# Nanobody mutations at the hydroxymyristoyl-ACP dehydratase interface

The target was hydroxymyristoyl-ACP dehydratase from Desulfosarcina.

Target sequence: MWYEMKIRTMPDSTDRVAEATIAPDSPWFDGHFPNQPVLPGIAQLEMVFDLIRRYASRPLRIAEVSRVRFKRMIVPEDRVTIVATPRPANANVYTFRLEKADGLVTTGTMTVETTTEETDN

Starting nanobody, numbered sequentially rather than by an antibody scheme: QVQLVESGGGSVQAGGSLRLSCAASGSTSLVFAMAWFRQAPGKGREGVAVIGNFPYYADAVKGRFTISQDNAKNTLYLQMNSLKPEDTAMYYCAARLLGFSSPRLMTPEGRNYWGQGTQVTVSS

Backbone model:
Amino acid sequence: MWYEMKIRTMPDSTDRVAEATIAPDSPWFDGHFPNQPVLPGIAQLEMVFDLIRRYASRPLRIAEVSRVRFKRMIVPEDRVTIVATPRPANANVYTFRLEKADGLVTTGTMTVETTTEETDN
Amino acid sequence: QVQLVESGGGSVQAGGSLRLSCAASGSTSLVFAMAWFRQAPGKGREGVAVIGNFPYYADAVKGRFTISQDNAKNTLYLQMNSLKPEDTAMYYCAARLLGFSSPRLMTPEGRNYWGQGTQVTVSS
Repeated sequence: MWYEMKIRTMPDSTDRVAEATIAPDSPWFDGHFPNQPVLPGIAQLEMVFDLIRRYASRPLRIAEVSRVRFKRMIVPEDRVTIVATPRPANANVYTFRLEKADGLVTTGTMTVETTTEETDN
Repeated sequence: QVQLVESGGGSVQAGGSLRLSCAASGSTSLVFAMAWFRQAPGKGREGVAVIGNFPYYADAVKGRFTISQDNAKNTLYLQMNSLKPEDTAMYYCAARLLGFSSPRLMTPEGRNYWGQGTQVTVSS
């Protein structure tokens, strides 16, 4: 895992919450961007999936992402809060957001599904 | 499975322009960070431009090339202006799937699917 994720307990909520600090030597910064390292949007989506699957008792796959909006950049050493909330009508569908101290970074919806015997096919 | 089909290549004089298109089809819901790569004769395949949360470009093409995407049509574009002979190459569309492969988006190893390529030839 190219970052450290610390789970935050939320006893009165269905929200899944974590804090992550982005290491300056992460390979996600290689070639992205020269002289101005920025965490790619796809890496942010992979962090959301990591949070969701940590609560799962079975292996998961990402089935879909939608309505993704990238509002702020994440740079090395940023402290980021990740929040994923399962929808009441379908617990496989999560709304998510990433936040920094100065505001909202990214929002969207991620749908996951359990995998079966042949996960590669 | 994802299929990528490039078009718009051709021959132009130095200083000219071309617009490349890449149509994506198949199971595209997890495709992110689409990109253009190129390969000149006797050279390795190199990243030209990536469209992600922000577009970014190789130094050699900054200010001359513009990457864009039409999500409704699943089509990626590369507008190439002020073309130079050193831009002569086979140009490839490439796609990255969420949840797989290397984080290095500007290398061939960071890509899951490739198009067949379209030739761009720039004469002096």

All structures and binding effects described here were computed, and none was measured.

## CDR2 and CDR3 along the target's Pro27–Glu46 stretch

The first variant combined Y56K and G99K, and its predicted effect was negative. In the starting binder, Tyr56 lay against target Phe33 and Gly99 made a backbone hydrogen bond to target Glu46. The variant could not be placed reliably on the target, so the part played by each lysine remained unclear.

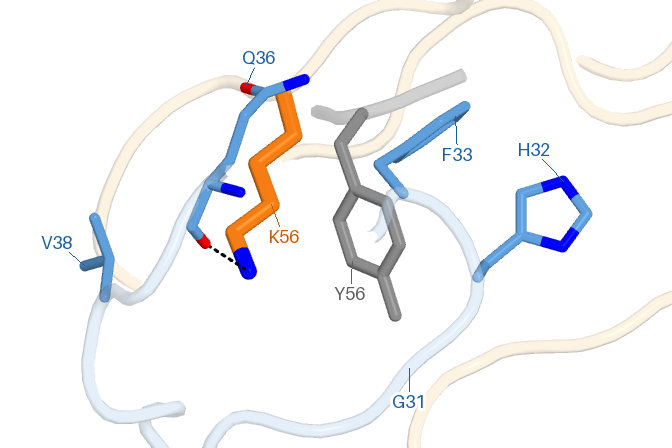
Y56K near target Phe33, Gln36 and Val38, with the old side chain in gray, the new one in orange and target residues in blue. These views use one predicted model apiece and draw its polar contacts as dashes; only those that persist from model to model count as bonds in the text.

G52E with Y56L gave a predicted gain and became the best design so far. Binder Gly52 had made no lasting contact, whereas Glu52 rested on target Pro40 and Gly41 and hydrogen-bonded to the backbone of Gly41 and Ile42. Binder Leu56 kept the tyrosine's contact with target Phe33, which binder Met106 now reached too. Giving the target's backbone a polar partner was a plausible source of the gain, though the mutations were not tested separately.

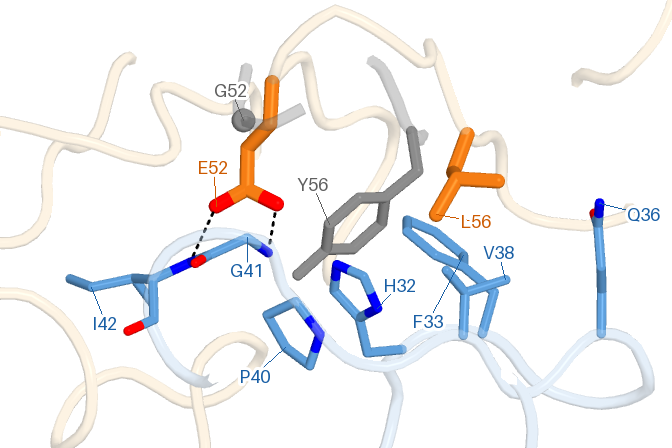
Y56L and G52E beside target Phe33, Pro40, Gly41 and Ile42.

With S29G, E52P and R104K, predicted binding was greatly reduced. No dependable pose emerged. Binder Ser29 had only grazed target Val65, while binder Arg104 had formed a salt bridge with target Asp30. A proline side chain cannot make the hydrogen bonds of Glu52, which may explain part of the loss.

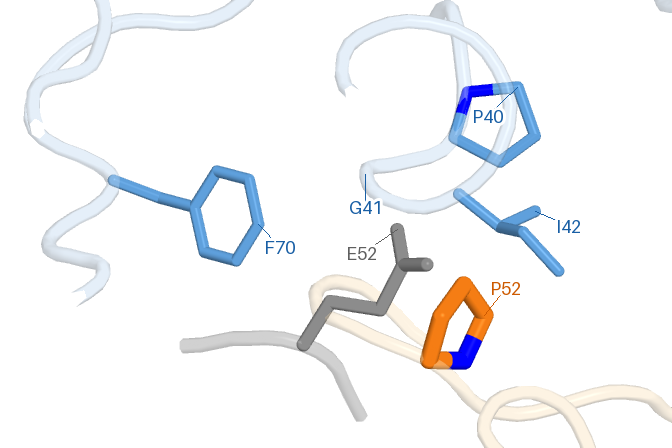
E52P next to target Pro40, Gly41 and Ile42.

P103A left predicted binding about unchanged and was not carried forward. Binder Pro103 had sat against target Pro27 and Trp28, while alanine only brushed target Trp2. The proline ring's packing apparently contributed little.

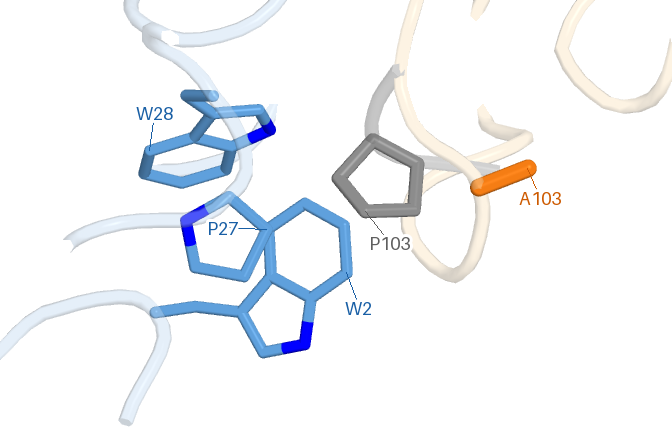
P103A with target Trp2, Pro27 and Trp28.

E52S, F100L and L105Y together were predicted to be helpful, and all three entered the best design so far. Binder Ser52 kept the hydrogen bonds to target Gly41 and Ile42 with a smaller, neutral side chain, and binder position 100 remained in marginal contact with target Glu46. Binder Tyr105 covered target Pro40 and Ile42, as leucine had, and also reached Trp28 and His32. The broader ring may have helped, but its share was not isolated. Elsewhere, binder Ala33 met target Ile42, and binder Arg104 lost its salt bridge.

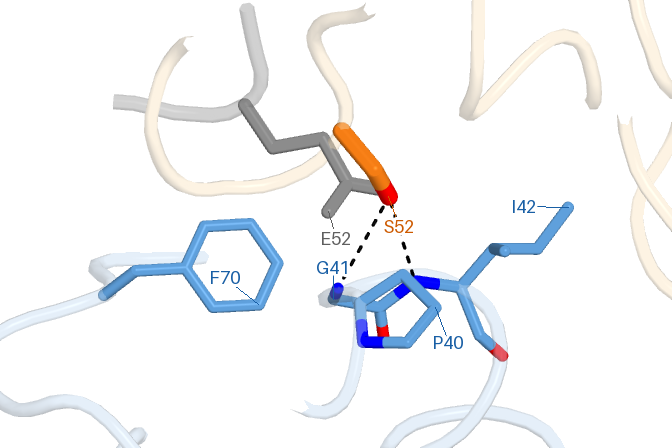
E52S beside target Pro40, Gly41 and Ile42.

## The surface around target Ile42 and Leu45

L98A caused a large predicted loss. Binder Leu98 had nestled among target Ile42, Leu45, Glu46 and Ile62, a mostly hydrophobic patch that alanine could scarcely reach. The neighbouring binder Gly99 also lost its hydrogen bond to target Glu46, suggesting that leucine both filled the patch and steadied the loop.

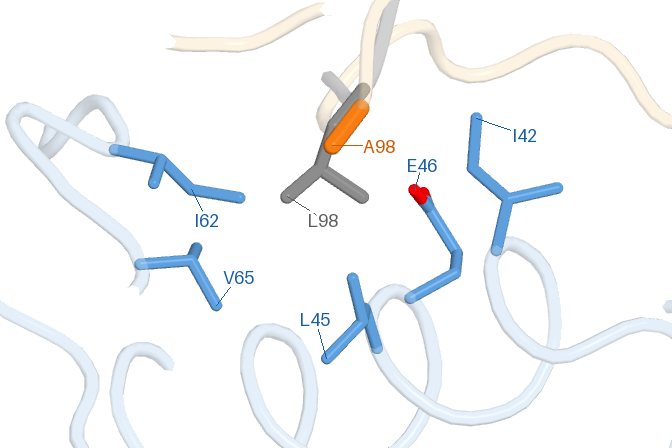
L98A among target Ile42, Leu45, Glu46 and Ile62.

The predicted effect of S52G, which restored the starting residue, was strongly negative. Without serine, the binder lost that position's packing on target Pro40 and its hydrogen bonds to the Gly41 and Ile42 backbone. Binder Ala33 and Arg96 also left target Ile42. This single mutation showed that the small side chain mattered, probably as a polar anchor for the surrounding packing.

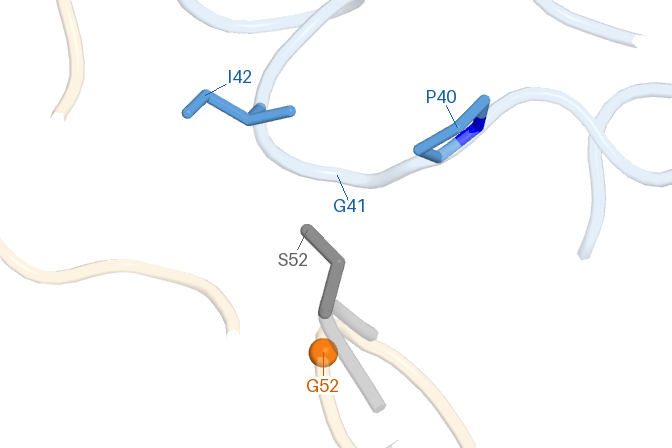
S52G facing target Pro40, Gly41 and Ile42.

F32W improved predicted binding and was added to the best design so far. In CDR1, binder Phe32 had contacted target Ile42, Leu45 and Val65. Tryptophan retained these partners and extended to Val68 and Phe70, so its larger ring system probably buried more of this nonpolar surface.

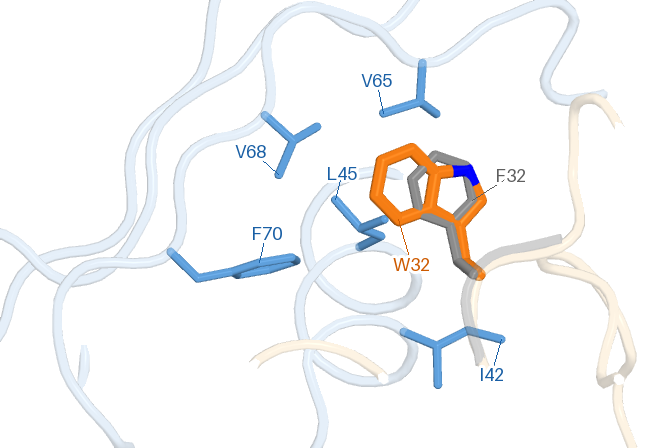
F32W against target Ile42, Leu45, Val65, Val68 and Phe70.

## The target's Phe33–Pro40 and Phe70–Met73 loops

Pairing L56R with Y105L was predicted to be harmful. Binder Arg56 stayed on target Phe33 but traded leucine's packing on Val38 for hydrogen bonds to the backbone of Gln36 and Val38. Binder Leu105 touched the same target residues as tyrosine. Nearby, binder Phe54, Tyr57 and Ala58 lost contacts with target Phe70, Gln36 and Phe33, respectively, so a disturbed CDR2 may have outweighed the new bonds.

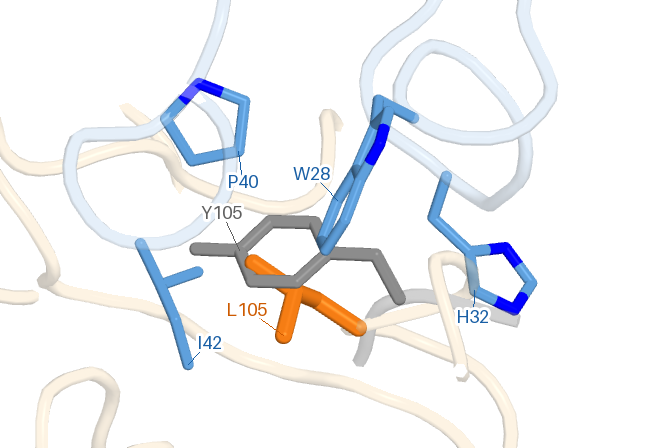
Y105L with target Trp28, His32, Pro40 and Ile42.

A variant carrying L30Y, S52D and Y57F showed a predicted loss. Binder Tyr30 reached target Ala63, and binder Asp52 preserved the hydrogen bonds to target Gly41 and Ile42. However, binder position 57 lost its backbone bond to target Gln36, and binder Trp32, Ala33 and Asn53 each gave up an interaction. The cost could not be assigned to any one mutation.

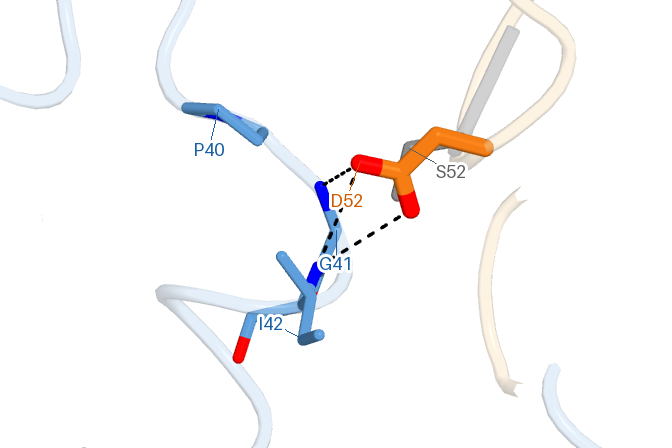
S52D near target Pro40, Gly41 and Ile42.

F54N and A58S together reduced predicted binding. Binder Phe54 had lain along target Phe70, Lys71, Arg72 and Met73, whereas asparagine only skimmed Val38 and Met73. Binder Ser58 touched target Phe33 more loosely than alanine had. Both mutations put polar groups where nonpolar ones had packed, and either could have contributed.

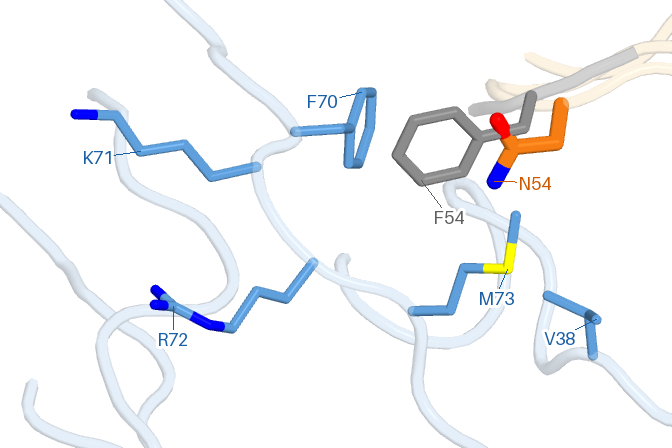
F54N alongside target Val38 and Phe70 through Met73.

S52G, L56T and D59S produced a large predicted loss. Binder Gly52 again lacked the serine's hydrogen bonds. Binder Thr56 exchanged packing on target Phe33 and Val38 for a hydrogen bond to His32, and binder Ser59 dropped the aspartate's bond to target Asn35. Since S52G alone had been very costly, this variant said little about the other mutations.

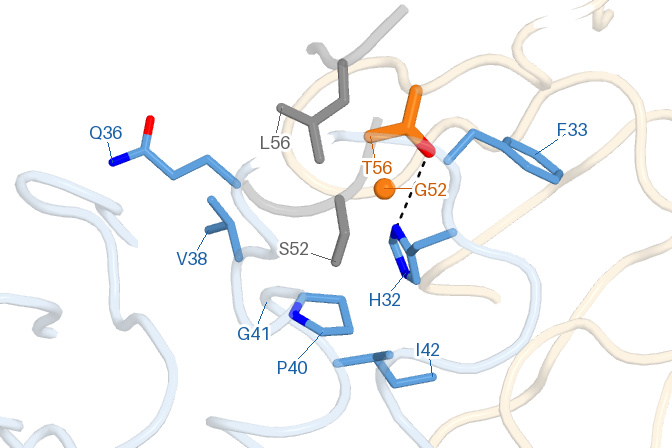
L56T and S52G with target His32, Phe33, Val38 and Pro40 through Ile42.

## Contacts across the target's Trp28, Gln36 and Glu46 regions

G99K with Y105E was predicted to be very harmful. The variant had no trustworthy pose, leaving only the earlier contacts as a guide. Lysine may have strained the backbone shape that let binder Gly99 bond to target Glu46. Glutamate introduced a charge where binder Tyr105 had covered the nonpolar target residues Trp28, Pro40 and Ile42.

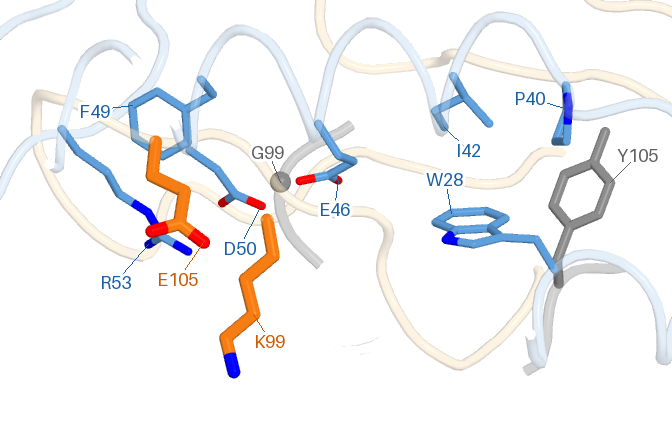
Y105E and G99K laid onto the earlier design's pose, near target Trp28, Pro40, Ile42 and Glu46.

L56I had a negative predicted effect. Binder Ile56 kept target Phe33 but contacted Gln36 in place of Val38, and binder Asn53 lost its hydrogen bond to the backbone of target Leu39. The two side chains are equal in size, so isoleucine's branching closer to the backbone was the likely difficulty.

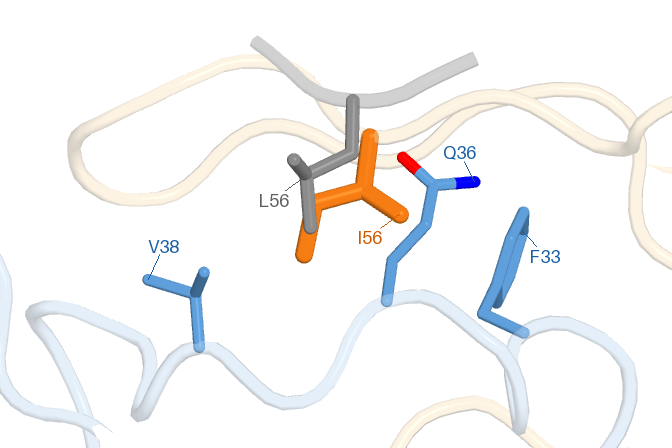
L56I beside target Phe33, Gln36 and Val38.

After L30F, Y57K and Y105L, predicted binding was sharply reduced. Previously, binder Leu30 had just reached target Ile62, binder Tyr57 had bonded to target Gln36, and binder Tyr105 had covered the patch around target Pro40. The new complex could not be modelled with confidence, so contacts did not explain the loss.

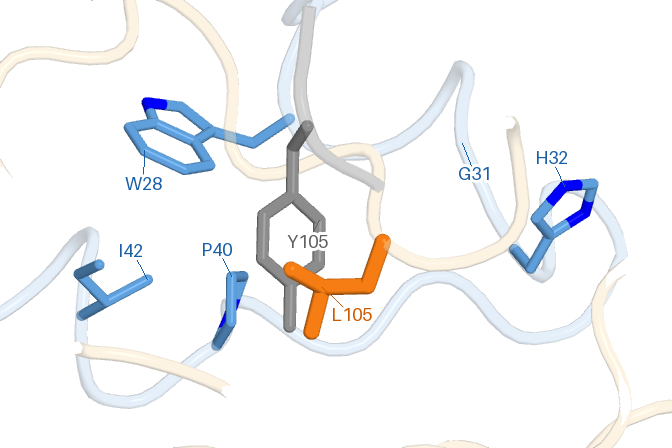
Y105L laid onto the earlier design's pose, with target Trp28, His32, Pro40 and Ile42.

L98H brought a large predicted loss. No reliable binding arrangement was found. Histidine's polar, flat ring presumably suited target Ile42, Leu45 and Ile62 poorly. Together with L98A, this suggested that the site needed both bulk and hydrophobic character.

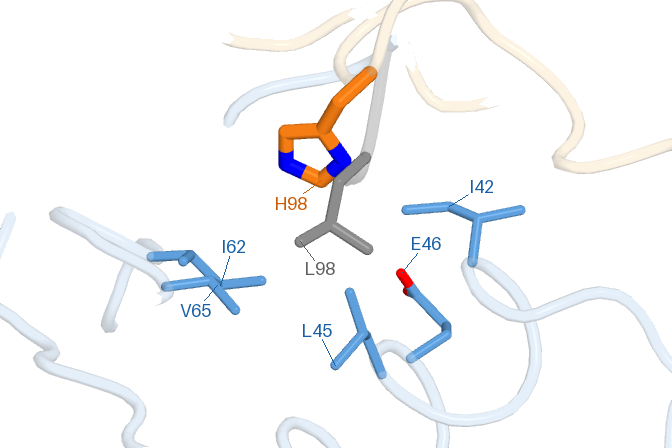
L98H among target Ile42, Leu45, Glu46 and Ile62.

Y57V was predicted to be harmless but offered no clear gain, so tyrosine stayed. Binder Val57 kept the backbone hydrogen bond to target Gln36, an interaction that did not require the aromatic ring. Binder Asp59 lost its bond to target Asn35 at no evident cost.

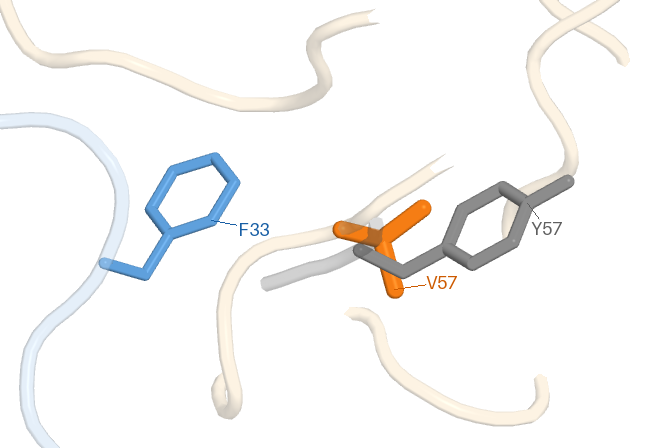
Y57V with target Phe33.

For W32F, S52D and M106D, the predicted effect was strongly negative. Binder Phe32 touched target Gly41 but no longer reached Val65 or Val68. Binder Asp52 kept its bonds to the target backbone, yet binder Ala33 and Asn53 lost interactions, as in the earlier variant with S52D. Binder Asp106 lost methionine's light contact with target Gly31 and His32. Undoing F32W probably accounted for some of the loss, and the added charges may have deepened it.

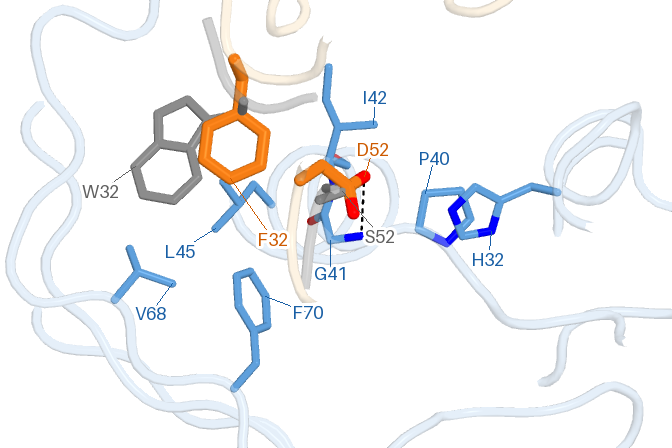
W32F and S52D near target Pro40, Gly41, Ile42, Leu45, Val68 and Phe70.

## The whole interface

The best design overall was the one reached with F32W, and its predicted binding was greatly improved over the start. It differed from the starting nanobody by F32W, G52S, Y56L, F100L and L105Y, and its interface was modelled with confidence.

Final sequence: QVQLVESGGGSVQAGGSLRLSCAASGSTSLVWAMAWFRQAPGKGREGVAVISNFPLYADAVKGRFTISQDNAKNTLYLQMNSLKPEDTAMYYCAARLLGLSSPRYMTPEGRNYWGQGTQVTVSS

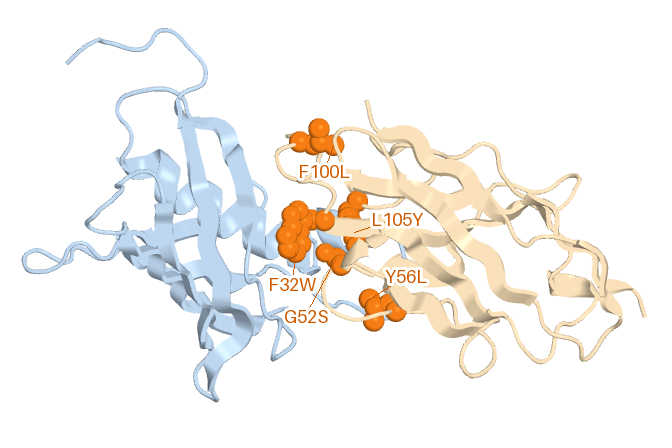
The final complex, with the target in pale blue, the binder in pale orange and side chains that differ from the start as orange spheres.

The predictions favored a binder that covered the hydrophobic surface around target Ile42 and Leu45 while hydrogen-bonding to the backbone of Gly41 and Ile42. Single mutations gave the clearest support to four binder residues: a broad aromatic Trp32, a small polar Ser52, an aliphatic Leu98, and Leu56 rather than isoleucine against target Phe33 and Val38.

Combined mutations gave less direct support to binder Phe54 along the target's Phe70 loop, binder Tyr105 over target Trp28 and Pro40, and binder Gly99 beside target Glu46. Binder positions 57 and 103 tolerated valine and alanine, respectively.

The predictions argued most clearly against removing the side chain at binder position 52 and against making position 98 small or polar. They also disfavored the combinations that put aspartate or proline at 52, or a charge at 56, 99 or 105.